# Mutating a minibinder against a DUF1971 protein

The target is a DUF1971 domain-containing protein from Rhodobacterales.

Target sequence: MTDMLPKNAVHYATSRFTHETLPDKLRKDHSTKAGVWGLLVVQSGELLLRREDKEDFVITAGEVAVFAPQEVHSIEAMDNVEFEVQFHRQEAPDAA

Starting binder: MSEREREEEERRERIAPRVYAFLSERNRRILRRIRRKFGLSLAEGVQLLISLLVIEEFYGIDLD

The predicted pose of the binder on its target:
């Protein structure tokens, strides 16, 4: 379940980084705010996604990974990687 | 809007989408820092600045 974006998630913003520009704070354990899902999209090269209580996941070009709200994760970037983090907010369901 | 201003806006839309904006003093300081650190063009620097501000918002990470 947590490996897929919910259908009511709406893309809000995208951050793009390379091996050089990846902030150091994302290389350490961190988590998104409540209600925020992330889609990790590798455009070239490789990333290693570490998530709490899950096996490490190596992501290459053409692959994506999802991290759930408040899920602790860290990112290890390989040389020459280019990637995006696509942030989604889960819309409040109280109108539906 | 004058005819000149309207024509200029229409020309910009035909060529490619671009954005013109004022930056806060904080954001200008960060932009200068990252451009210097990574040797970035203005466009590359703004793209990285936007990426960092998004990270700050969605993770709650302080860029300063």
């Amino acid at each position: 379940m947590t490996d897929m974006l919910p259908k009511n998630a709406v893309h809000y913003a995208t951050s793009r980084f390379t091996h050089e520009t990846l902030p150091d704070k994302l290389r350490k354990d961190h988590s998104t705010k409540a209600g925020v899902w992330g889609l990790l999209v590798v455009q070239s090269g490789e990333l290693l996604l570490r998530r709490e209580d899950k096996e490490d996941f190596v992501i290459t070009a053409g692959e994506v990974a999802v991290f759930a709200p408040q899920e602790v994760h860290s990112i290890e970037a390989m040389d020459n990687v280019e990637f995006e983090v696509q942030f989604h907010r889960q819309e409040a369901p109280d109108a539906a | 809007m004058s005819e000149r201003e309207r024509e200029e806006e229409e020309r910009r839309e035909r060529i490619a989408p671009r954005v013109y904006a004022f930056l806060s003093e904080r954001n200008r300081r960060i932009l200068r820092r990252i451009r210097r650190k990574f040797g970035l063009s203005l466009a590359e620097g703004v793209q990285l600045l936007i990426s960092l501000l998004v990270i700050e918002e969605f993770y709650g990470i302080d860029l300063d």

Nothing here is measured: all structures and outcomes are computed predictions.

## 1. What does S51T + F58Y do to the starting binder?

Binder S51 hydrogen-bonds with target S15 and R16, while binder F58 rests against target residues including V36 and F87. Predicted affinity is much lower, so the starting design remains the baseline. No reliable pose emerges; the added methyl or hydroxyl may crowd the interface.

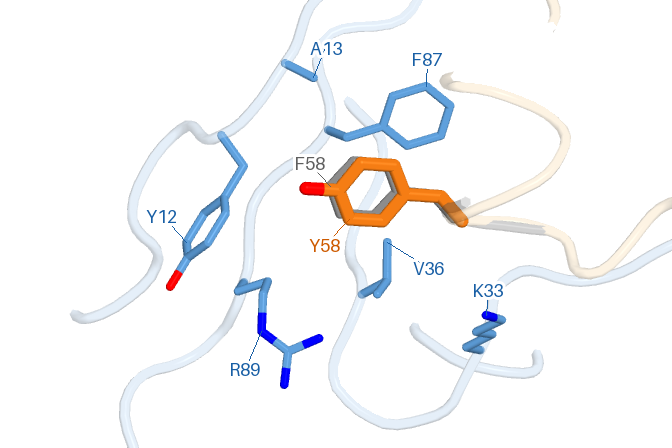
F58Y near target V36, F87 and R89, with the old side chain gray, the new one orange and target residues blue. These views use one predicted model apiece and draw its polar contacts as dashes; only those that persist from model to model count as bonds in the text.

## 2. How does L48I + I55F + I61Q fare?

Binder L48 touches target F17 and T21, I55 sits among target F17, L26 and F87, and I61 meets target K25. The variant has far lower predicted affinity and cannot be placed with confidence, leaving the cause unclear.

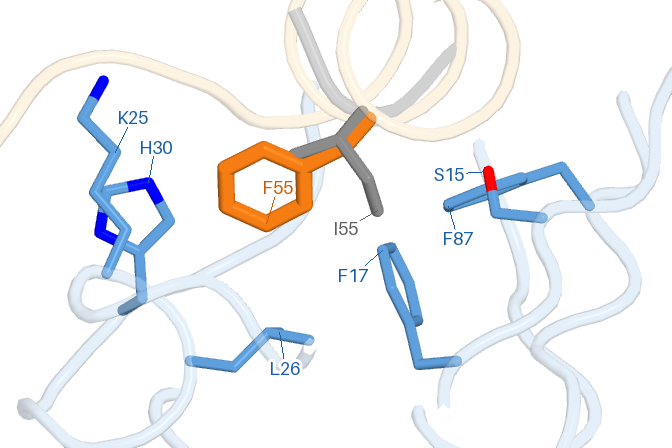
I55F among target F17, L26, H30 and F87.

## 3. What happens with F38H + S51D?

Binder F38 covers target E20 and T21, and S51 lies against the target's S15–F17 strand. Predicted affinity falls far below the baseline, with no dependable pose. Burying a charged aspartate against the strand could be costly.

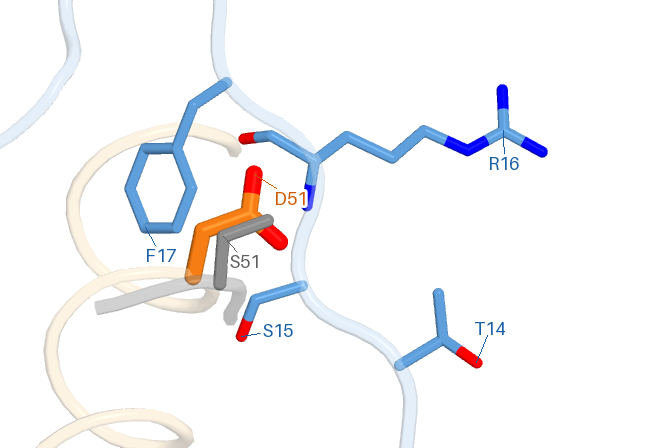
S51D beside target S15, R16 and F17.

## 4. What comes of L48K + S51T + Y59W?

Binder L48 and S51 both contact target F17, while Y59 nestles against target H30–T32 and hydrogen-bonds to target H73. Much lower predicted affinity follows, and the binding mode is uncertain. Lysine may suit the nonpolar patch poorly, and tryptophan lacks tyrosine's hydroxyl.

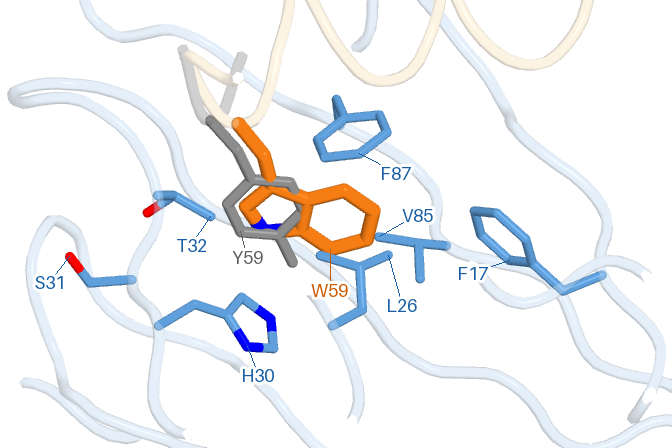
Y59W near target H30, S31, T32 and F87.

## 5. What is the effect of S51A + E57K + Y59L?

Binder S51 bonds to the backbone of target R16, E57 forms a salt bridge with target R89, and Y59 bonds to target H73. Predicted affinity is far lower. No convincing complex forms, perhaps because the replacements cannot make those side-chain bonds.

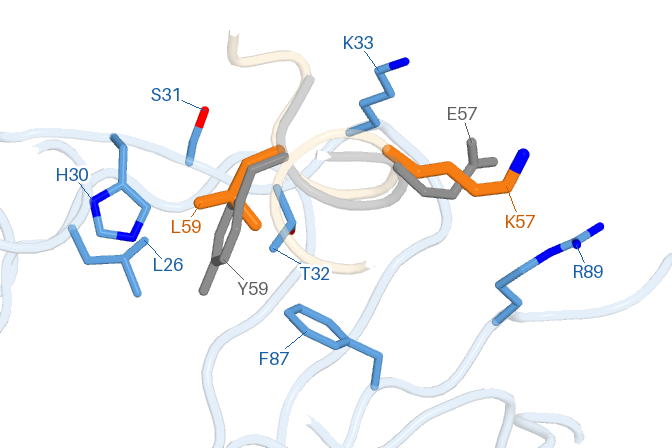
Y59L and E57K near target H30, K33 and R89.

## 6. Where does E57Q + L63F lead?

Binder E57 pairs with target R89 and has a backbone hydrogen bond to target K33; L63, in the binder's tail, has no steady partner. Predicted affinity is higher, and both mutations enter the baseline.

Q57 keeps the backbone bond without the salt bridge, while F63 reaches target P23. An aromatic ring against proline is a favorable pairing and may explain the gain, though neither mutation is tested alone.

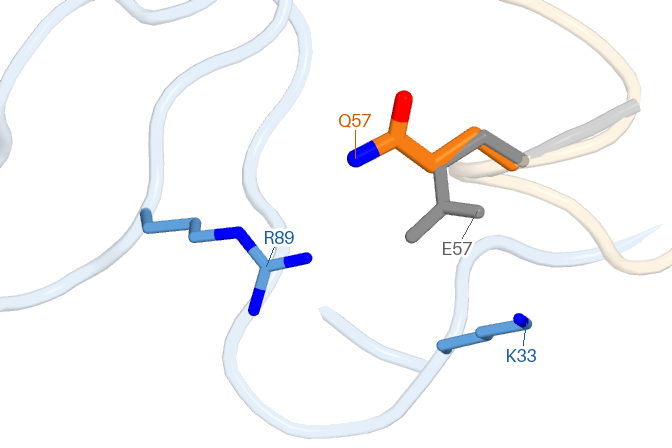
E57Q beside target K33 and R89.

## 7. How does I55Y + F58Q + Y59T compare?

Binder I55, F58 and Y59 surround target F87. The result is lower predicted affinity, and the baseline stands.

Y55 adds a hydrogen bond to target H30 and Q58 one to target Y12, but T59 reaches only target S31 and T32. Losing the ring at 59 and its bond to target H73 probably outweighs the additions.

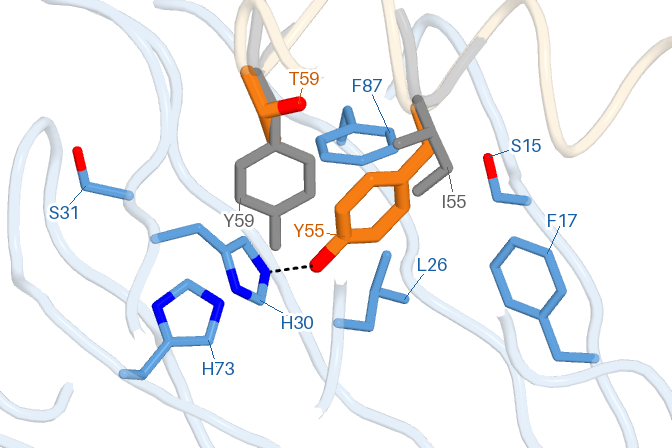
I55Y and Y59T near target H30, H73 and F87.

## 8. What does S51F + I55Y + Y59H change?

Binder S51 and I55 lie against target S15 and F17, and Y59 extends to target H73. Here predicted affinity is much lower, without a trustworthy pose. Phenylalanine may be too large for the serine's place against the strand.

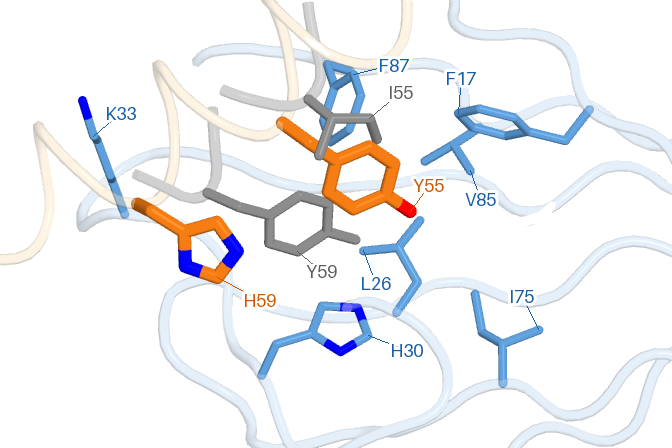
Y59H and I55Y, laid onto the baseline's pose, near target L26, H30 and F87.

## 9. What follows from Q57D + Y59T?

Binder Q57 has a backbone bond to target K33, and Y59 fills the space between target H30, H73 and F87. The pair leaves predicted affinity far lower.

D57 preserves the backbone bond, but T59 touches only target T32. As in step 7, threonine seems too short to fill the tyrosine's pocket.

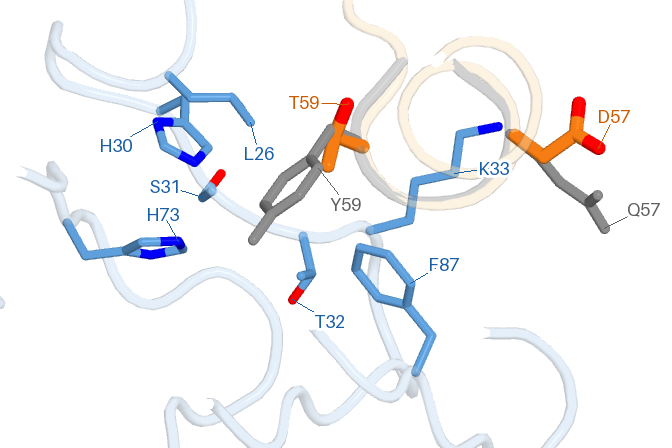
Y59T and Q57D near target T32, K33 and H73.

## 10. How does F38E + S51V + Y59W turn out?

Binder F38 leans on target E20 and T21, while the S51 and Y59 hydroxyls bond to target R16 and H73, respectively. Predicted affinity is sharply lower, and the pose is unresolved. Both hydroxyls disappear, and the new glutamate may repel target E20.

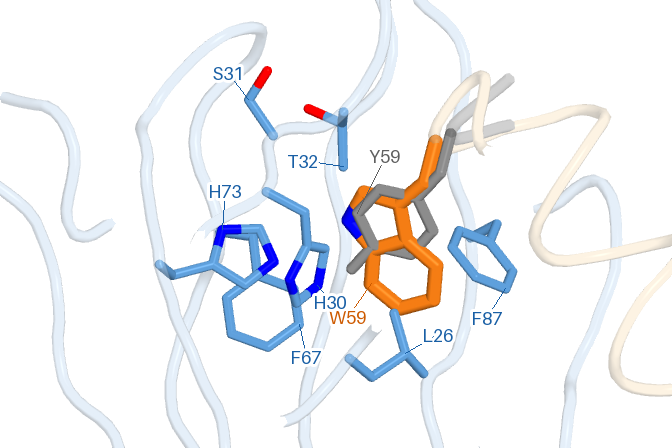
Y59W among target H30, F67, H73 and F87.

## 11. What about S51N + F58L?

Binder S51 adjoins target S15–F17, and F58 spans target A13, V36, F87 and R89. This step gives much lower predicted affinity. With no reliable placement the reason is uncertain, although asparagine may fit the serine's site poorly.

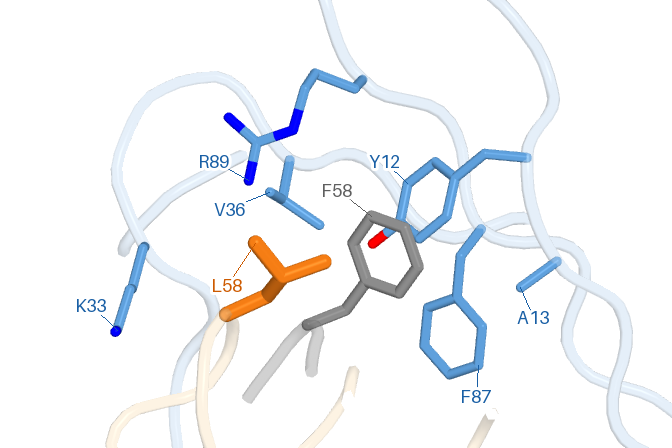
F58L near target A13, V36 and F87.

## 12. What does E56L + F58Y + F63M bring?

Binder E56 grazes target K33, F58 covers target V36 and F87, and F63 rests on target P23. Predicted affinity ends up far lower.

L56 stays peripheral, and Y58 keeps the old contacts while adding target Y12. M63 leaves target P23 and only brushes target K25. That loss may matter, but the contacts hardly explain so large a drop.

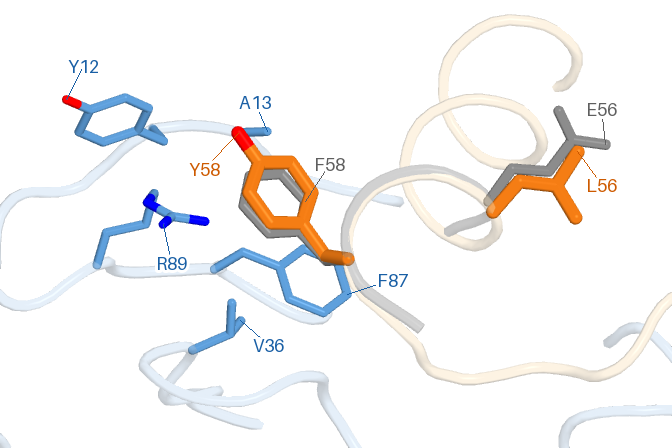
F58Y and E56L with target Y12, V36 and F87.

## 13. What results from P17A + I34Y + F58Q?

Binder P17 and I34 make no lasting target contact, whereas F58 touches target A13, V36, F87 and R89. The variant shows higher predicted affinity and becomes the baseline.

Y34 settles on target P23, and Q58 hydrogen-bonds to target Y12 while staying against F87. A17 remains off the interface. Elsewhere, binder K37 gains a salt bridge with target D24. These additions plausibly outweigh the nonpolar packing lost at and around position 58.

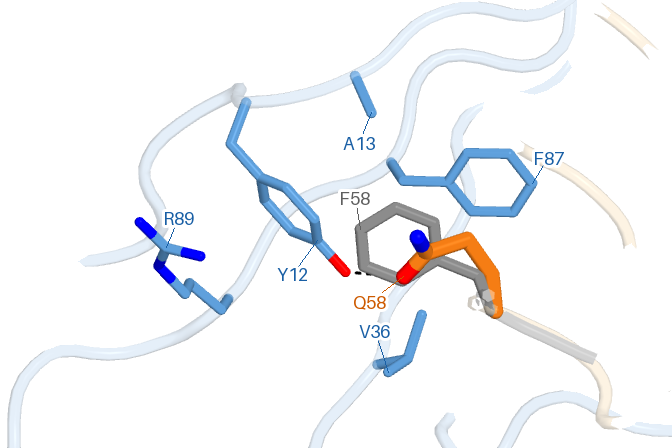
F58Q near target Y12, V36 and F87.

## 14. How does the binder respond to L48A + S51N + Q57M?

Binder L48 contacts target F17 and T21, S51 bonds to the neighboring target strand, and Q57 to target K33. Predicted affinity comes out much lower.

N51 and M57 retain those hydrogen bonds, but A48 loses touch with the target, and binder Y34 leaves target P23. Lost hydrophobic packing is a likely contributor.

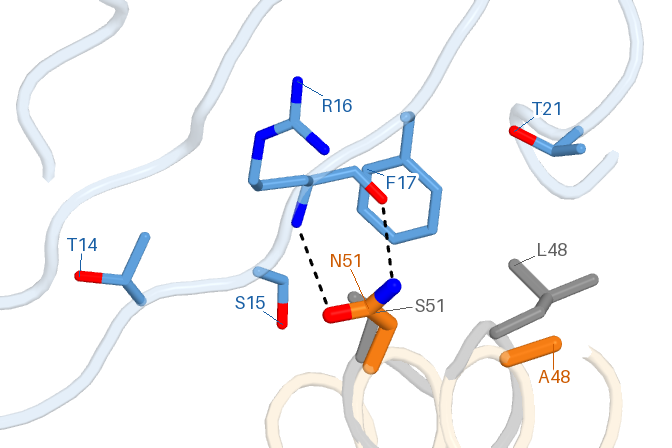
S51N and L48A beside target S15, F17 and T21.

## 15. What does E25P + I55Y + Q57D do?

Binder E25 has no regular target contact, I55 sits among target F17, L26 and F87, and Q57 has its backbone bond to target K33. Predicted affinity is higher, and the baseline takes all three mutations.

Y55 keeps isoleucine's contacts, reaches target V85, and hydrogen-bonds to target H30, with a backbone bond to target S15. Binder P25 stays off the interface, and D57 keeps its bond. Tyrosine probably fills the site more fully, and unlike in step 7, binder Y59 is still present.

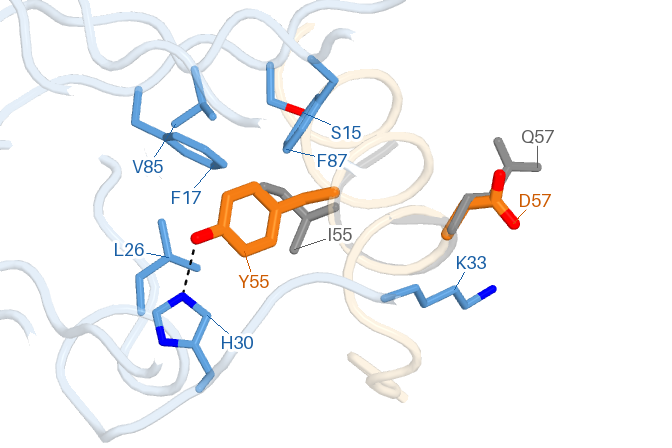
I55Y and Q57D near target H30, K33 and V85.

## 16. How does Y34I + V54L + Y55I perform?

Binder Y34 touches target P23, V54 meets target F87, and Y55 bonds to target H30. Relative to the baseline, predicted affinity is lower.

L54 shifts to target A13, I34 loses contact, and I55 no longer reaches target H30 or V85. Binder K37 also loses its salt bridge. This suggests that the tyrosines contribute, without isolating either.

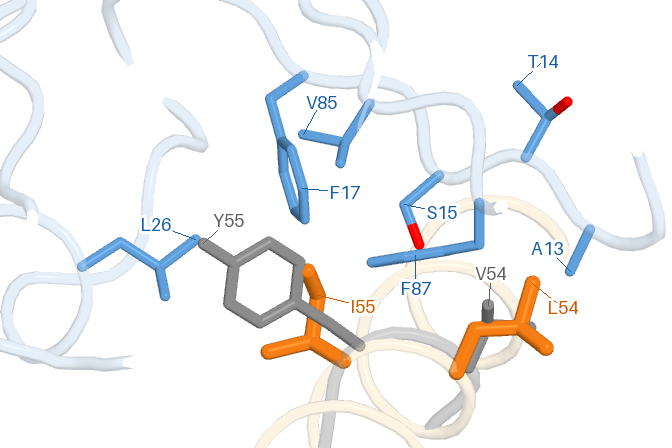
Y55I and V54L near target A13, V85 and F87.

## 17. What happens with K37Y + Q58Y + D62T?

Binder K37 pairs with target D24, Q58 bonds to target Y12, and D62 skims target K25. Far lower predicted affinity results, so the baseline is kept.

Y58 gains packing against target A13, V36 and R89, and T62 a backbone bond to target K25, but Y37 finds no partner. Losing the salt bridge and the bond to target Y12 may cost more than these contacts return.

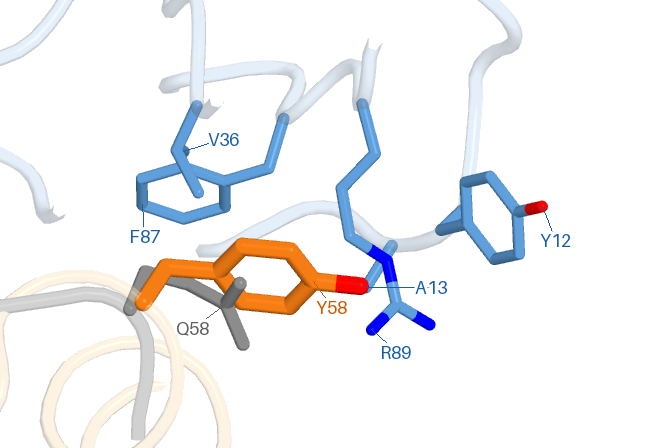
Q58Y near target Y12, A13 and R89.

## What does this target want from a binder?

The best design comes from step 15. It carries P17A + E25P + I34Y + I55Y + E57D + F58Q + L63F, and its predicted affinity is far higher than the starting binder's.

Final binder: MSEREREEEERRERIAARVYAFLSPRNRRILRRYRRKFGLSLAEGVQLLISLLVYEDQYGIDFD

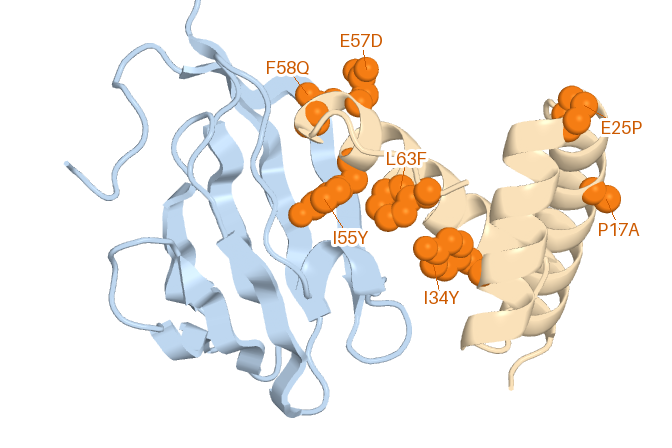
The final complex, with the target pale blue, the binder pale orange and side chains that differ from the start as orange spheres.

The predictions favor an interface built on the binder's third helix: leucine at 48 against target F17 and T21, a small serine at 51 against the target strand, and tyrosines at 55 and 59 that pack around target F87 while hydrogen-bonding to target H30 and H73. Glutamine suits 58, where it reaches target Y12. Position 57 bonds through its backbone and appears not to need a salt bridge.

Around that core, they favor aromatic rings at binder 34 and 63 against target P23, phenylalanine at 38 over target E20 and T21, and lysine at 37 opposite target D24.

They disfavor replacing binder L48, S51 or Y59, or putting tyrosine at 58: every such variant has lower predicted affinity. Because mutations always come in groups, each of these preferences remains an inference.